A lone tryptophan on a strand marked one edge of this site, beside a charged helix end and a patch of leucines. The target was a gammaproteobacterial 3-hydroxylacyl-ACP dehydratase, and the binder an antibody Fv, its heavy (HC) and light (LC) chains each numbered sequentially.

Target: MLKHNEICNLIPHTGDMCLLDTVESWDAKKIVCLSNTHKKKNHPLRNSKGLPMLSLMEYGAQAMAVHGCLLADKEGLIMKEGYLAALRDIQITKGWLSDIESELKISAERIYAEKGNMIYTINVYARGKKLISGRATVISRFINRETIS

Starting binder: VH: EVQLQESGPSLVKPSQTLSLTCSVTGDSARKYSVSWIRKFPGNKLEYMGYIMRKGLTYYHPSLKSRISITRDTSKNQHYLQLSSVTTEDTATYYCANPGLAYWGEGTLVTVSA VL: DIVLTQSPATLSVTPGDSVSLSCRASQSISNELHWYQQKSHESPRLLIKYASKLISGIPSRFSGSGSGTDFTLSINSVETEDFGMYFCQQGMSISPTFGGGTKLEIK

Predicted complex (target, then binder):
Amino acid sequence: MLKHNEICNLIPHTGDMCLLDTVESWDAKKIVCLSNTHKKKNHPLRNSKGLPMLSLMEYGAQAMAVHGCLLADKEGLIMKEGYLAALRDIQITKGWLSDIESELKISAERIYAEKGNMIYTINVYARGKKLISGRATVISRFINRETIS
Amino acid sequence: EVQLQESGPSLVKPSQTLSLTCSVTGDSARKYSVSWIRKFPGNKLEYMGYIMRKGLTYYHPSLKSRISITRDTSKNQHYLQLSSVTTEDTATYYCANPGLAYWGEGTLVTVSA
Amino acid sequence: DIVLTQSPATLSVTPGDSVSLSCRASQSISNELHWYQQKSHESPRLLIKYASKLISGIPSRFSGSGSGTDFTLSINSVETEDFGMYFCQQGMSISPTFGGGTKLEIK
């Protein structure tokens, strides 16, 4: 189980933009993370009206990034770069994320992987209720060994 | 290509700490991640844990209270410590990369009074 | 833990024979199954990753197949250098596990 500071060391997001608190579990296809950072008044994605529910896709993106880093390291690879190429089939519950009092559960499951192209299903829950779902396409470039980065 | 070599005492007394070193040479050796695996008499292989290139560790739950995996990247060395050993810890110990593609030669450690 | 069951435990053959070794997982592991050879007094040698991807430098007489729970390592026309132990290993979980091995021996 990875803690917040360990998560932030794996991904480029720093400070308040490192949105995940815990990696609850992961395997070769799936990662599950937990977070309470949506409750913070100084949340970097907050606007004048609150924290938009669409911010949960950034939580999903960070879960995917953590998963990619963990998988790459096990293969002796470094994820040199990765970017979100597409979002599809996004379904969002009405309301503001700033109004959710319970802990977030972020699930990212890789359903396709070919030559650095990956598709994940993202689901985020609070108290068992799904707040957002969608599919994300990630394009990554991997390098062997650490001599380049 | 990378080379891994285990070293350390071949005999350890019960209740002591088993300490092994994995030396890594070859391309990118300085930042190499390492896994530890042991093979018991009878050919049963057990994954013990690993250390990521950024220093994060994973330990098998059955060993978590007794195991420590550390490293010195300036020397390209990784260290396994297993405390409070018993005769059941007698095994051949290997270091490997986390993907388990490159294995060291292994070193037999016998735990005996 | 994910249990891998290898069969047969021992396979006695004559050089030139073609053989298949089985590995069965206690739950689906997709294609996260890898095959190793270990000869006497040697460390394990990776032959095949992801069920079917032959590692560079491994002879083409080795091949792998399967997905989910049932996996097979095939050796077409066994050579004298092929005798030894063969292990499967799953990479699906954070703690990899290994099968009990199949000993390939000369008849």

Structures and outcomes alike were computed, so every binding change reflects a model's assessment of the interface and not a measurement. Each trial mutated the best design so far, the reference, and was compared with it.

## Trial 1: CDR-H1 and CDR-L3

In terms of predicted binding, HC Ser28→Phe with LC Ser93→Ala made the binder inferior to the reference. HC Ser28 had no stable contact, and the phenyl ring only grazed target Arg145. LC Ala93 brushed target Asp27 and Lys74 but lacked the serine's backbone hydrogen bond to Lys74. Either mutation could have been responsible.

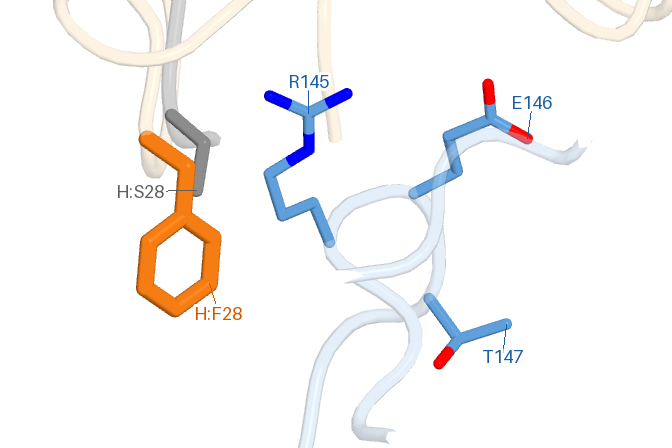
HC Ser28→Phe with target Arg145, Glu146 and Thr147; in close-ups the old side chain is gray, the new one orange and target residues blue. Only one of the repeated predictions is pictured each time, with dashes for its possible hydrogen bonds; the discussion ignores those that don't recur across predictions.

## Trial 2: CDR-L2

Under LC Tyr50→Trp, modelled binding was far worse. The tyrosine had hydrogen-bonded to target Glu75, which also formed a salt bridge with LC framework Lys49. Tryptophan is bulkier and lacks the hydroxyl, but the variant could not be placed reliably, so any structural explanation remained a guess.

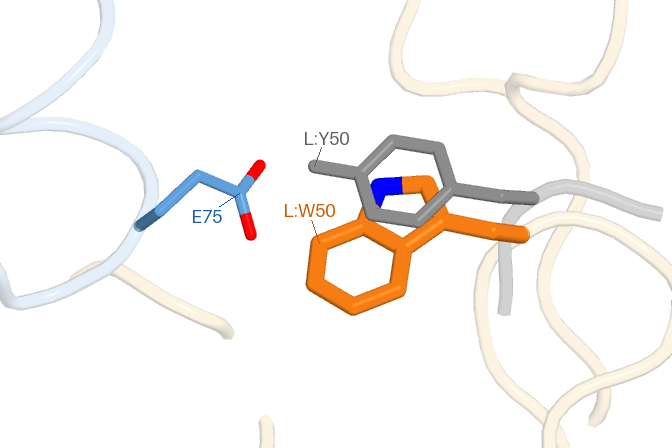
LC Tyr50→Trp with target Glu75.

## Trial 3: CDR-H1

In the presence of HC Ser33→Gln, predicted binding appeared enhanced. Serine had hydrogen-bonded to Asp73 on the target's helix; glutamine did too, and also reached that residue's backbone. A longer polar side chain evidently suited this spot. HC Arg53 also settled against target Arg145, although HC Leu56 left target Leu10 and LC Tyr50 lost its bond to Glu75. This design became the reference.

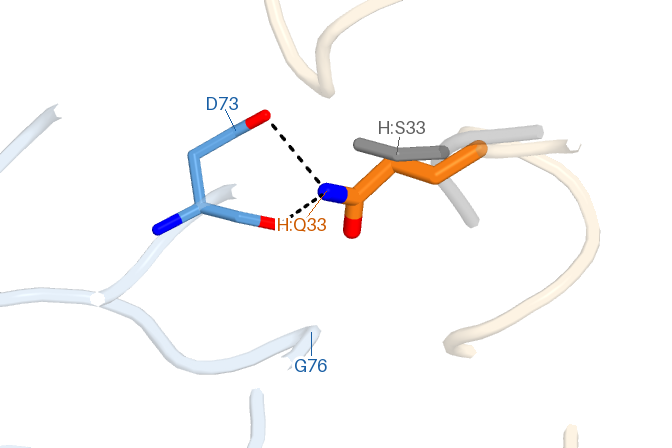
HC Ser33→Gln with target Asp73 and Gly76.

## Trial 4: CDR-H1

With HC Ser28→Asn, computed binding suffered. Where serine had only skimmed target Glu146, asparagine lay against it and hydrogen-bonded to its backbone. Other contacts formed too, including the LC Ser93 backbone bond to target Lys74. However, HC Gln33 lost its bond to the Asp73 backbone, HC Tyr50 came off Lys74, and HC Arg53 off Arg145. A gain at the rim seemed to have been paid for at the centre.

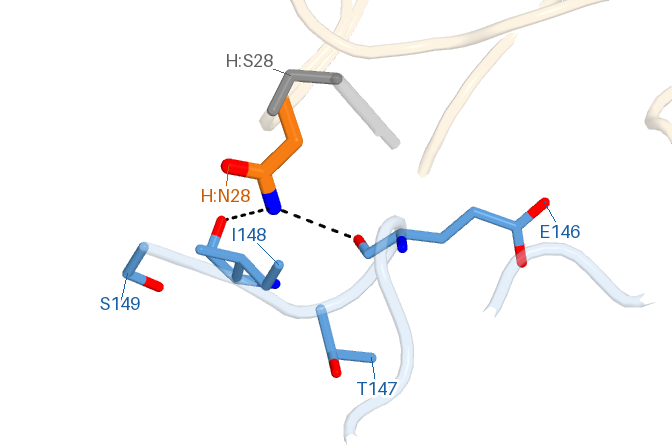
HC Ser28→Asn with target Glu146, Thr147, Ile148 and Ser149.

## Trial 5: CDR-L3

The binder was next modified through LC Ile94→Glu, and its predicted affinity fell. Isoleucine had rested on target Trp26. Glutamate kept that packing, hydrogen-bonded to the tryptophan, and bonded through its backbone to target Lys74, while HC Tyr50 lost a hydrogen bond to Asp73. Perhaps the new bonds did not repay the cost of stripping water from a carboxylate beside an aromatic ring.

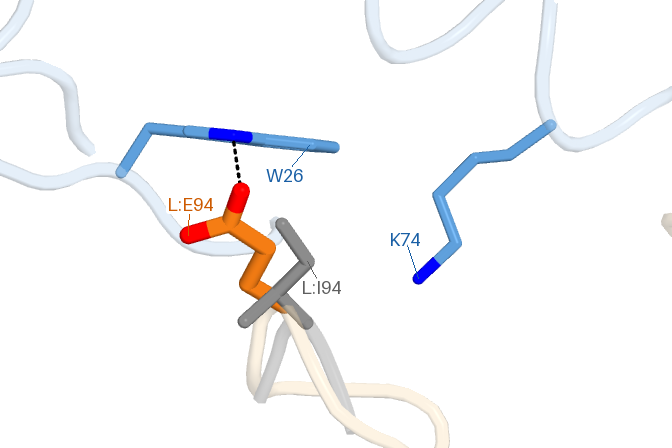
LC Ile94→Glu with target Trp26 and Lys74.

## Trial 6: CDR-H1

The HC Ser28→Gly mutation compromised modelled affinity. The faint touch on target Glu146 vanished, and the backbone of HC Lys31 bonded to target Arg145. As with asparagine, HC Gln33 let go of the Asp73 backbone and HC Tyr50 of Lys74. That a larger and a smaller residue shared these losses suggested that serine helped set the loop's shape.

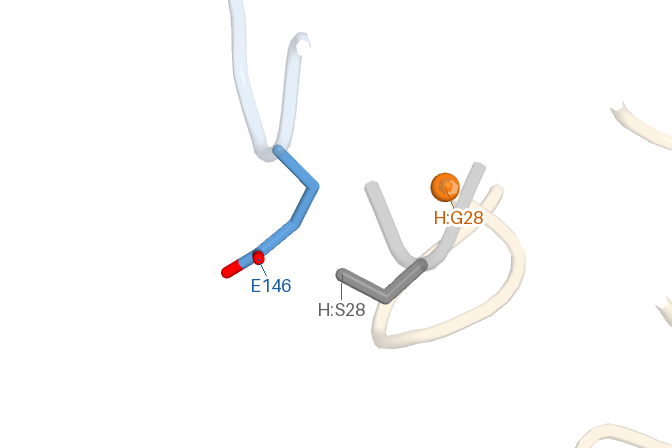
HC Ser28→Gly with target Glu146.

## Trial 7: CDR-H1 and CDR-L2

HC Ser28→Thr with LC Tyr50→Gly made the binder a poorer predicted partner than the reference. Threonine grazed target Thr147 in place of Glu146, and glycine gave up the tyrosine's remaining light contact with Glu75. HC Pro98 gained packing on target Gly76. The contact changes were too modest to explain the result or apportion blame.

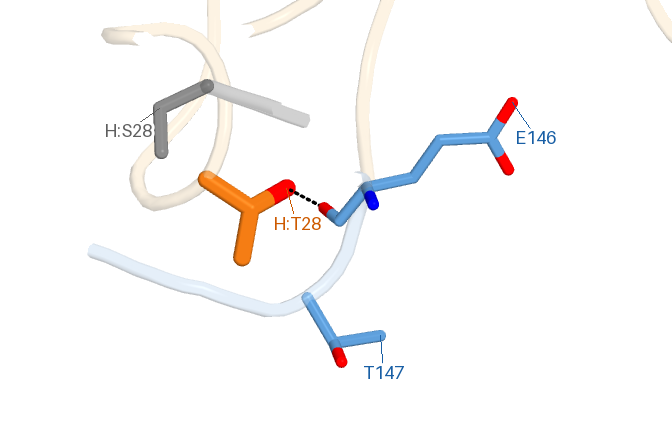
HC Ser28→Thr with target Glu146 and Thr147.

## Trial 8: CDR-H2 and CDR-H3

Under HC Lys54→Leu and HC Gly99→Asp, binding was predicted to be worse. Lysine had hydrogen-bonded to the backbone of target Asn9, whereas leucine merely brushed Asn9 and Leu10. Aspartate preserved glycine's main-chain bond with target Lys74 but brought a negative charge close to Glu75. The lost bond and the repulsion were both plausible costs.

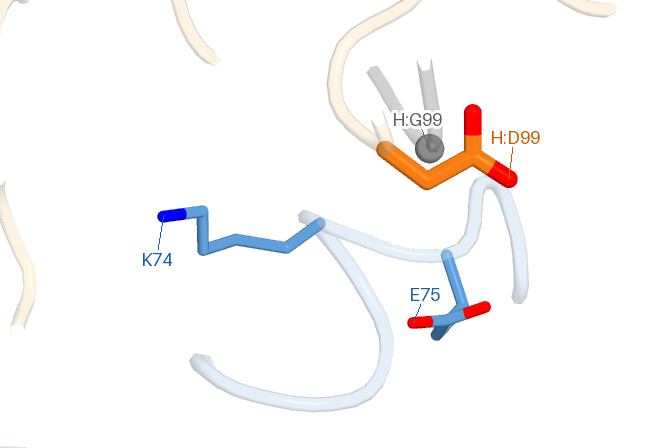
HC Gly99→Asp with target Lys74 and Glu75.

## Trial 9: CDR-L3

With LC Met92→Phe present, modelled binding appeared stronger. Methionine had lain across target Ala28 and Lys29, with a main-chain hydrogen bond to Ala28. Phenylalanine retained all this and extended the packing to target Asp27, its flat, rigid ring probably covering the turn more fully. LC Ser93 regained its backbone bond to Lys74, though HC Met52 slipped off target Leu70. This became the reference.

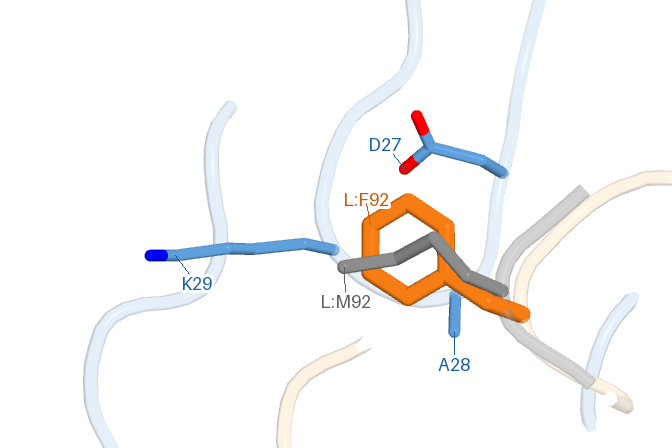
LC Met92→Phe with target Asp27, Ala28 and Lys29.

## Trial 10: CDR-H1 and CDR-H2

As for HC Lys31→Arg with HC Leu56→Ile, predicted binding improved. Neither residue at position 31 held a stable contact. Leucine had packed against target Glu6, while isoleucine covered Leu10 as well, and HC Met52 now met both Leu10 and Leu70. A better-filled hydrophobic patch was a reasonable explanation, but neither mutation was tested alone. Both passed into the new reference.

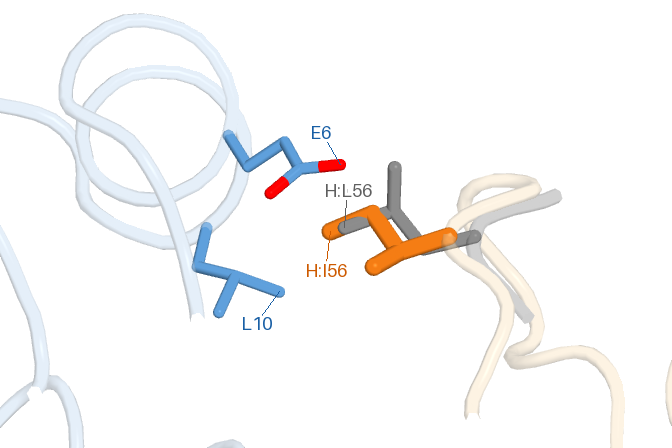
HC Leu56→Ile with target Glu6 and Leu10.

## Trial 11: CDR-H1

Through HC Asp27→Gly and HC Ala29→Met, computed affinity dropped. The aspartate had formed a salt bridge with target Arg145, and the alanine had packed against the same residue. Neither replacement kept a lasting contact, so the pair probably cost the loop its hold on that arginine.

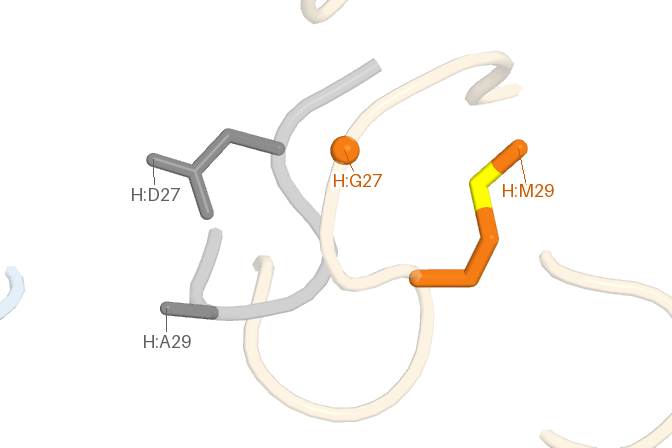
HC Asp27→Gly and Ala29→Met, with the old binder laid onto the new pose and no target residue near enough to draw.

## Trial 12: CDR-H1 and CDR-H2

The HC Tyr32→Gly and HC Lys54→Thr mutations severely compromised predicted affinity. Lysine had by now been lying against target Asn9, and the shorter threonine only grazed Leu10. Neither tyrosine nor glycine at position 32 had a persistent target contact, but the ring may have braced the binder's own loops. Consistent with wider loosening, HC Met52 left target Leu10 and HC Pro98 left Gly76, though the cause could not be pinned on either mutation.

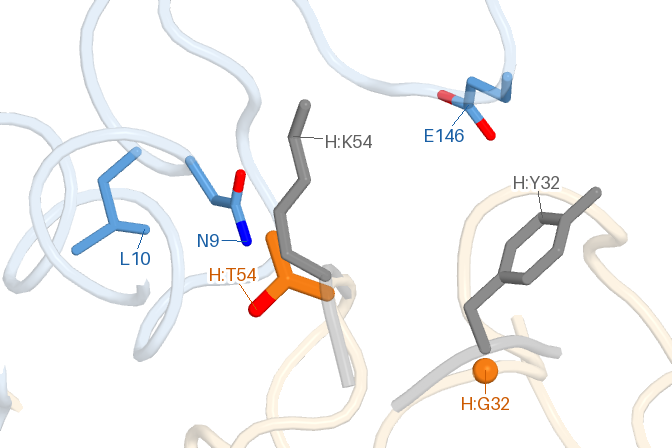
HC Tyr32→Gly and Lys54→Thr with target Asn9, Leu10 and Glu146.

## Trial 13: CDR-L3

In terms of modelled binding, LC Ser93→Arg left the binder inferior to the reference. Both residues made the same backbone hydrogen bond to target Lys74, and the long, charged side chain added no stable partner. The contacts did not account for the decline.

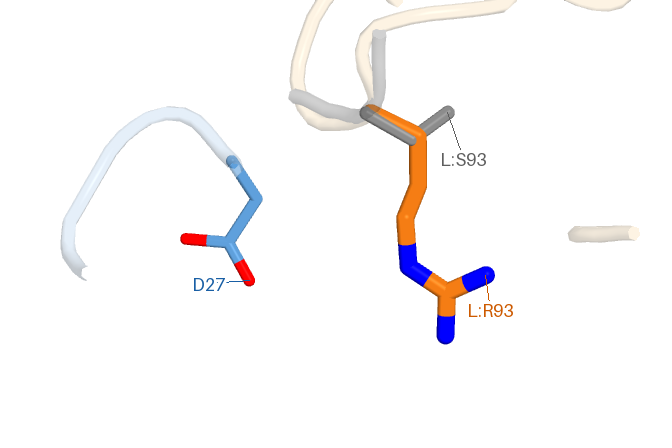
LC Ser93→Arg with target Asp27.

## Trial 14: CDR-H3 and CDR-L1

Under HC Ala101→Lys and LC Ser30→Asp, predicted binding was essentially unaffected. Neither original residue had engaged the target. The lysine just reached target Thr147 and Ser149, and the aspartate brushed Lys29 without forming a salt bridge. The reference stayed as it was.

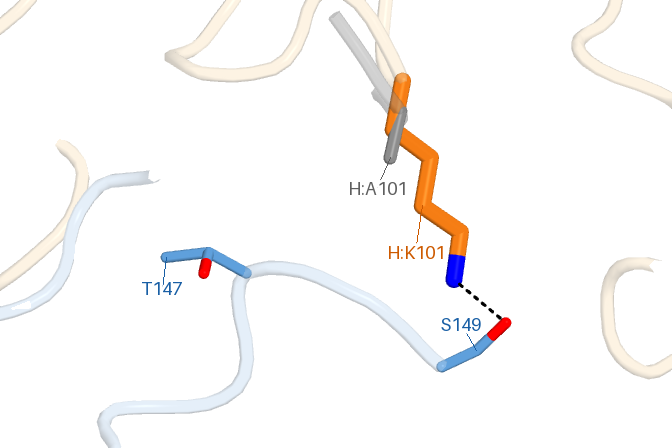
HC Ala101→Lys with target Thr147 and Ser149.

## The resulting design

The best design came from trial 10 and carried HC Lys31→Arg, Ser33→Gln and Leu56→Ile, together with LC Met92→Phe. Its interface was modelled with confidence, and it was predicted to bind far better than the starting binder.

Final binder: VH: EVQLQESGPSLVKPSQTLSLTCSVTGDSARRYQVSWIRKFPGNKLEYMGYIMRKGITYYHPSLKSRISITRDTSKNQHYLQLSSVTTEDTATYYCANPGLAYWGEGTLVTVSA VL: DIVLTQSPATLSVTPGDSVSLSCRASQSISNELHWYQQKSHESPRLLIKYASKLISGIPSRFSGSGSGTDFTLSINSVETEDFGMYFCQQGFSISPTFGGGTKLEIK

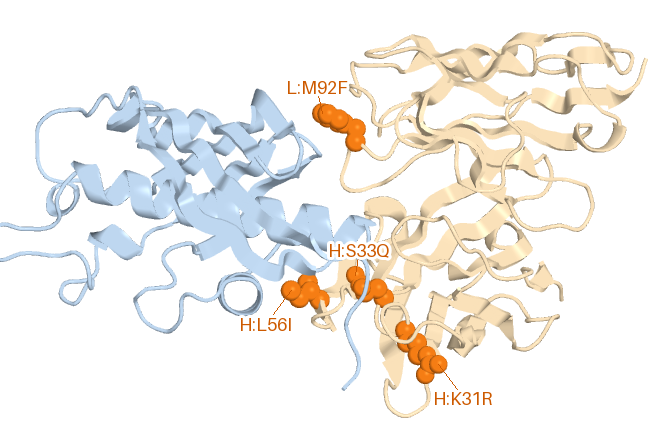
The whole final complex, with the target pale blue, the binder pale orange and side chains that differ from the start as orange spheres.

## What the target wants

At the target's charged helix end, the predictions favored polar partners: glutamine at HC 33 for Asp73, LC Lys49 and Tyr50 for Glu75, and backbone bonds from HC Arg53 to Asp73 and from LC Gly91 and Ser93 to Lys74. Around this they favored nonpolar packing: an aromatic ring at LC 92 over target residues 27 to 29, isoleucine at LC 94 on Trp26, and HC Met52 and Ile56 on the leucine patch. At the rim, the preferred design kept acidic HC Asp27 and small HC Ala29 against target Arg145, and long HC Lys54 against Asn9.

The predictions argued against replacing HC Ser28, putting tryptophan at LC 50, or introducing glutamate at LC 94 or arginine at LC 93. Less certainly, since these mutations came in pairs, they discouraged an acid near target Glu75 and removal of the HC Tyr32 ring. New hydrogen bonds were no guarantee of better predicted binding, particularly when the contacts with target Asp73 gave way.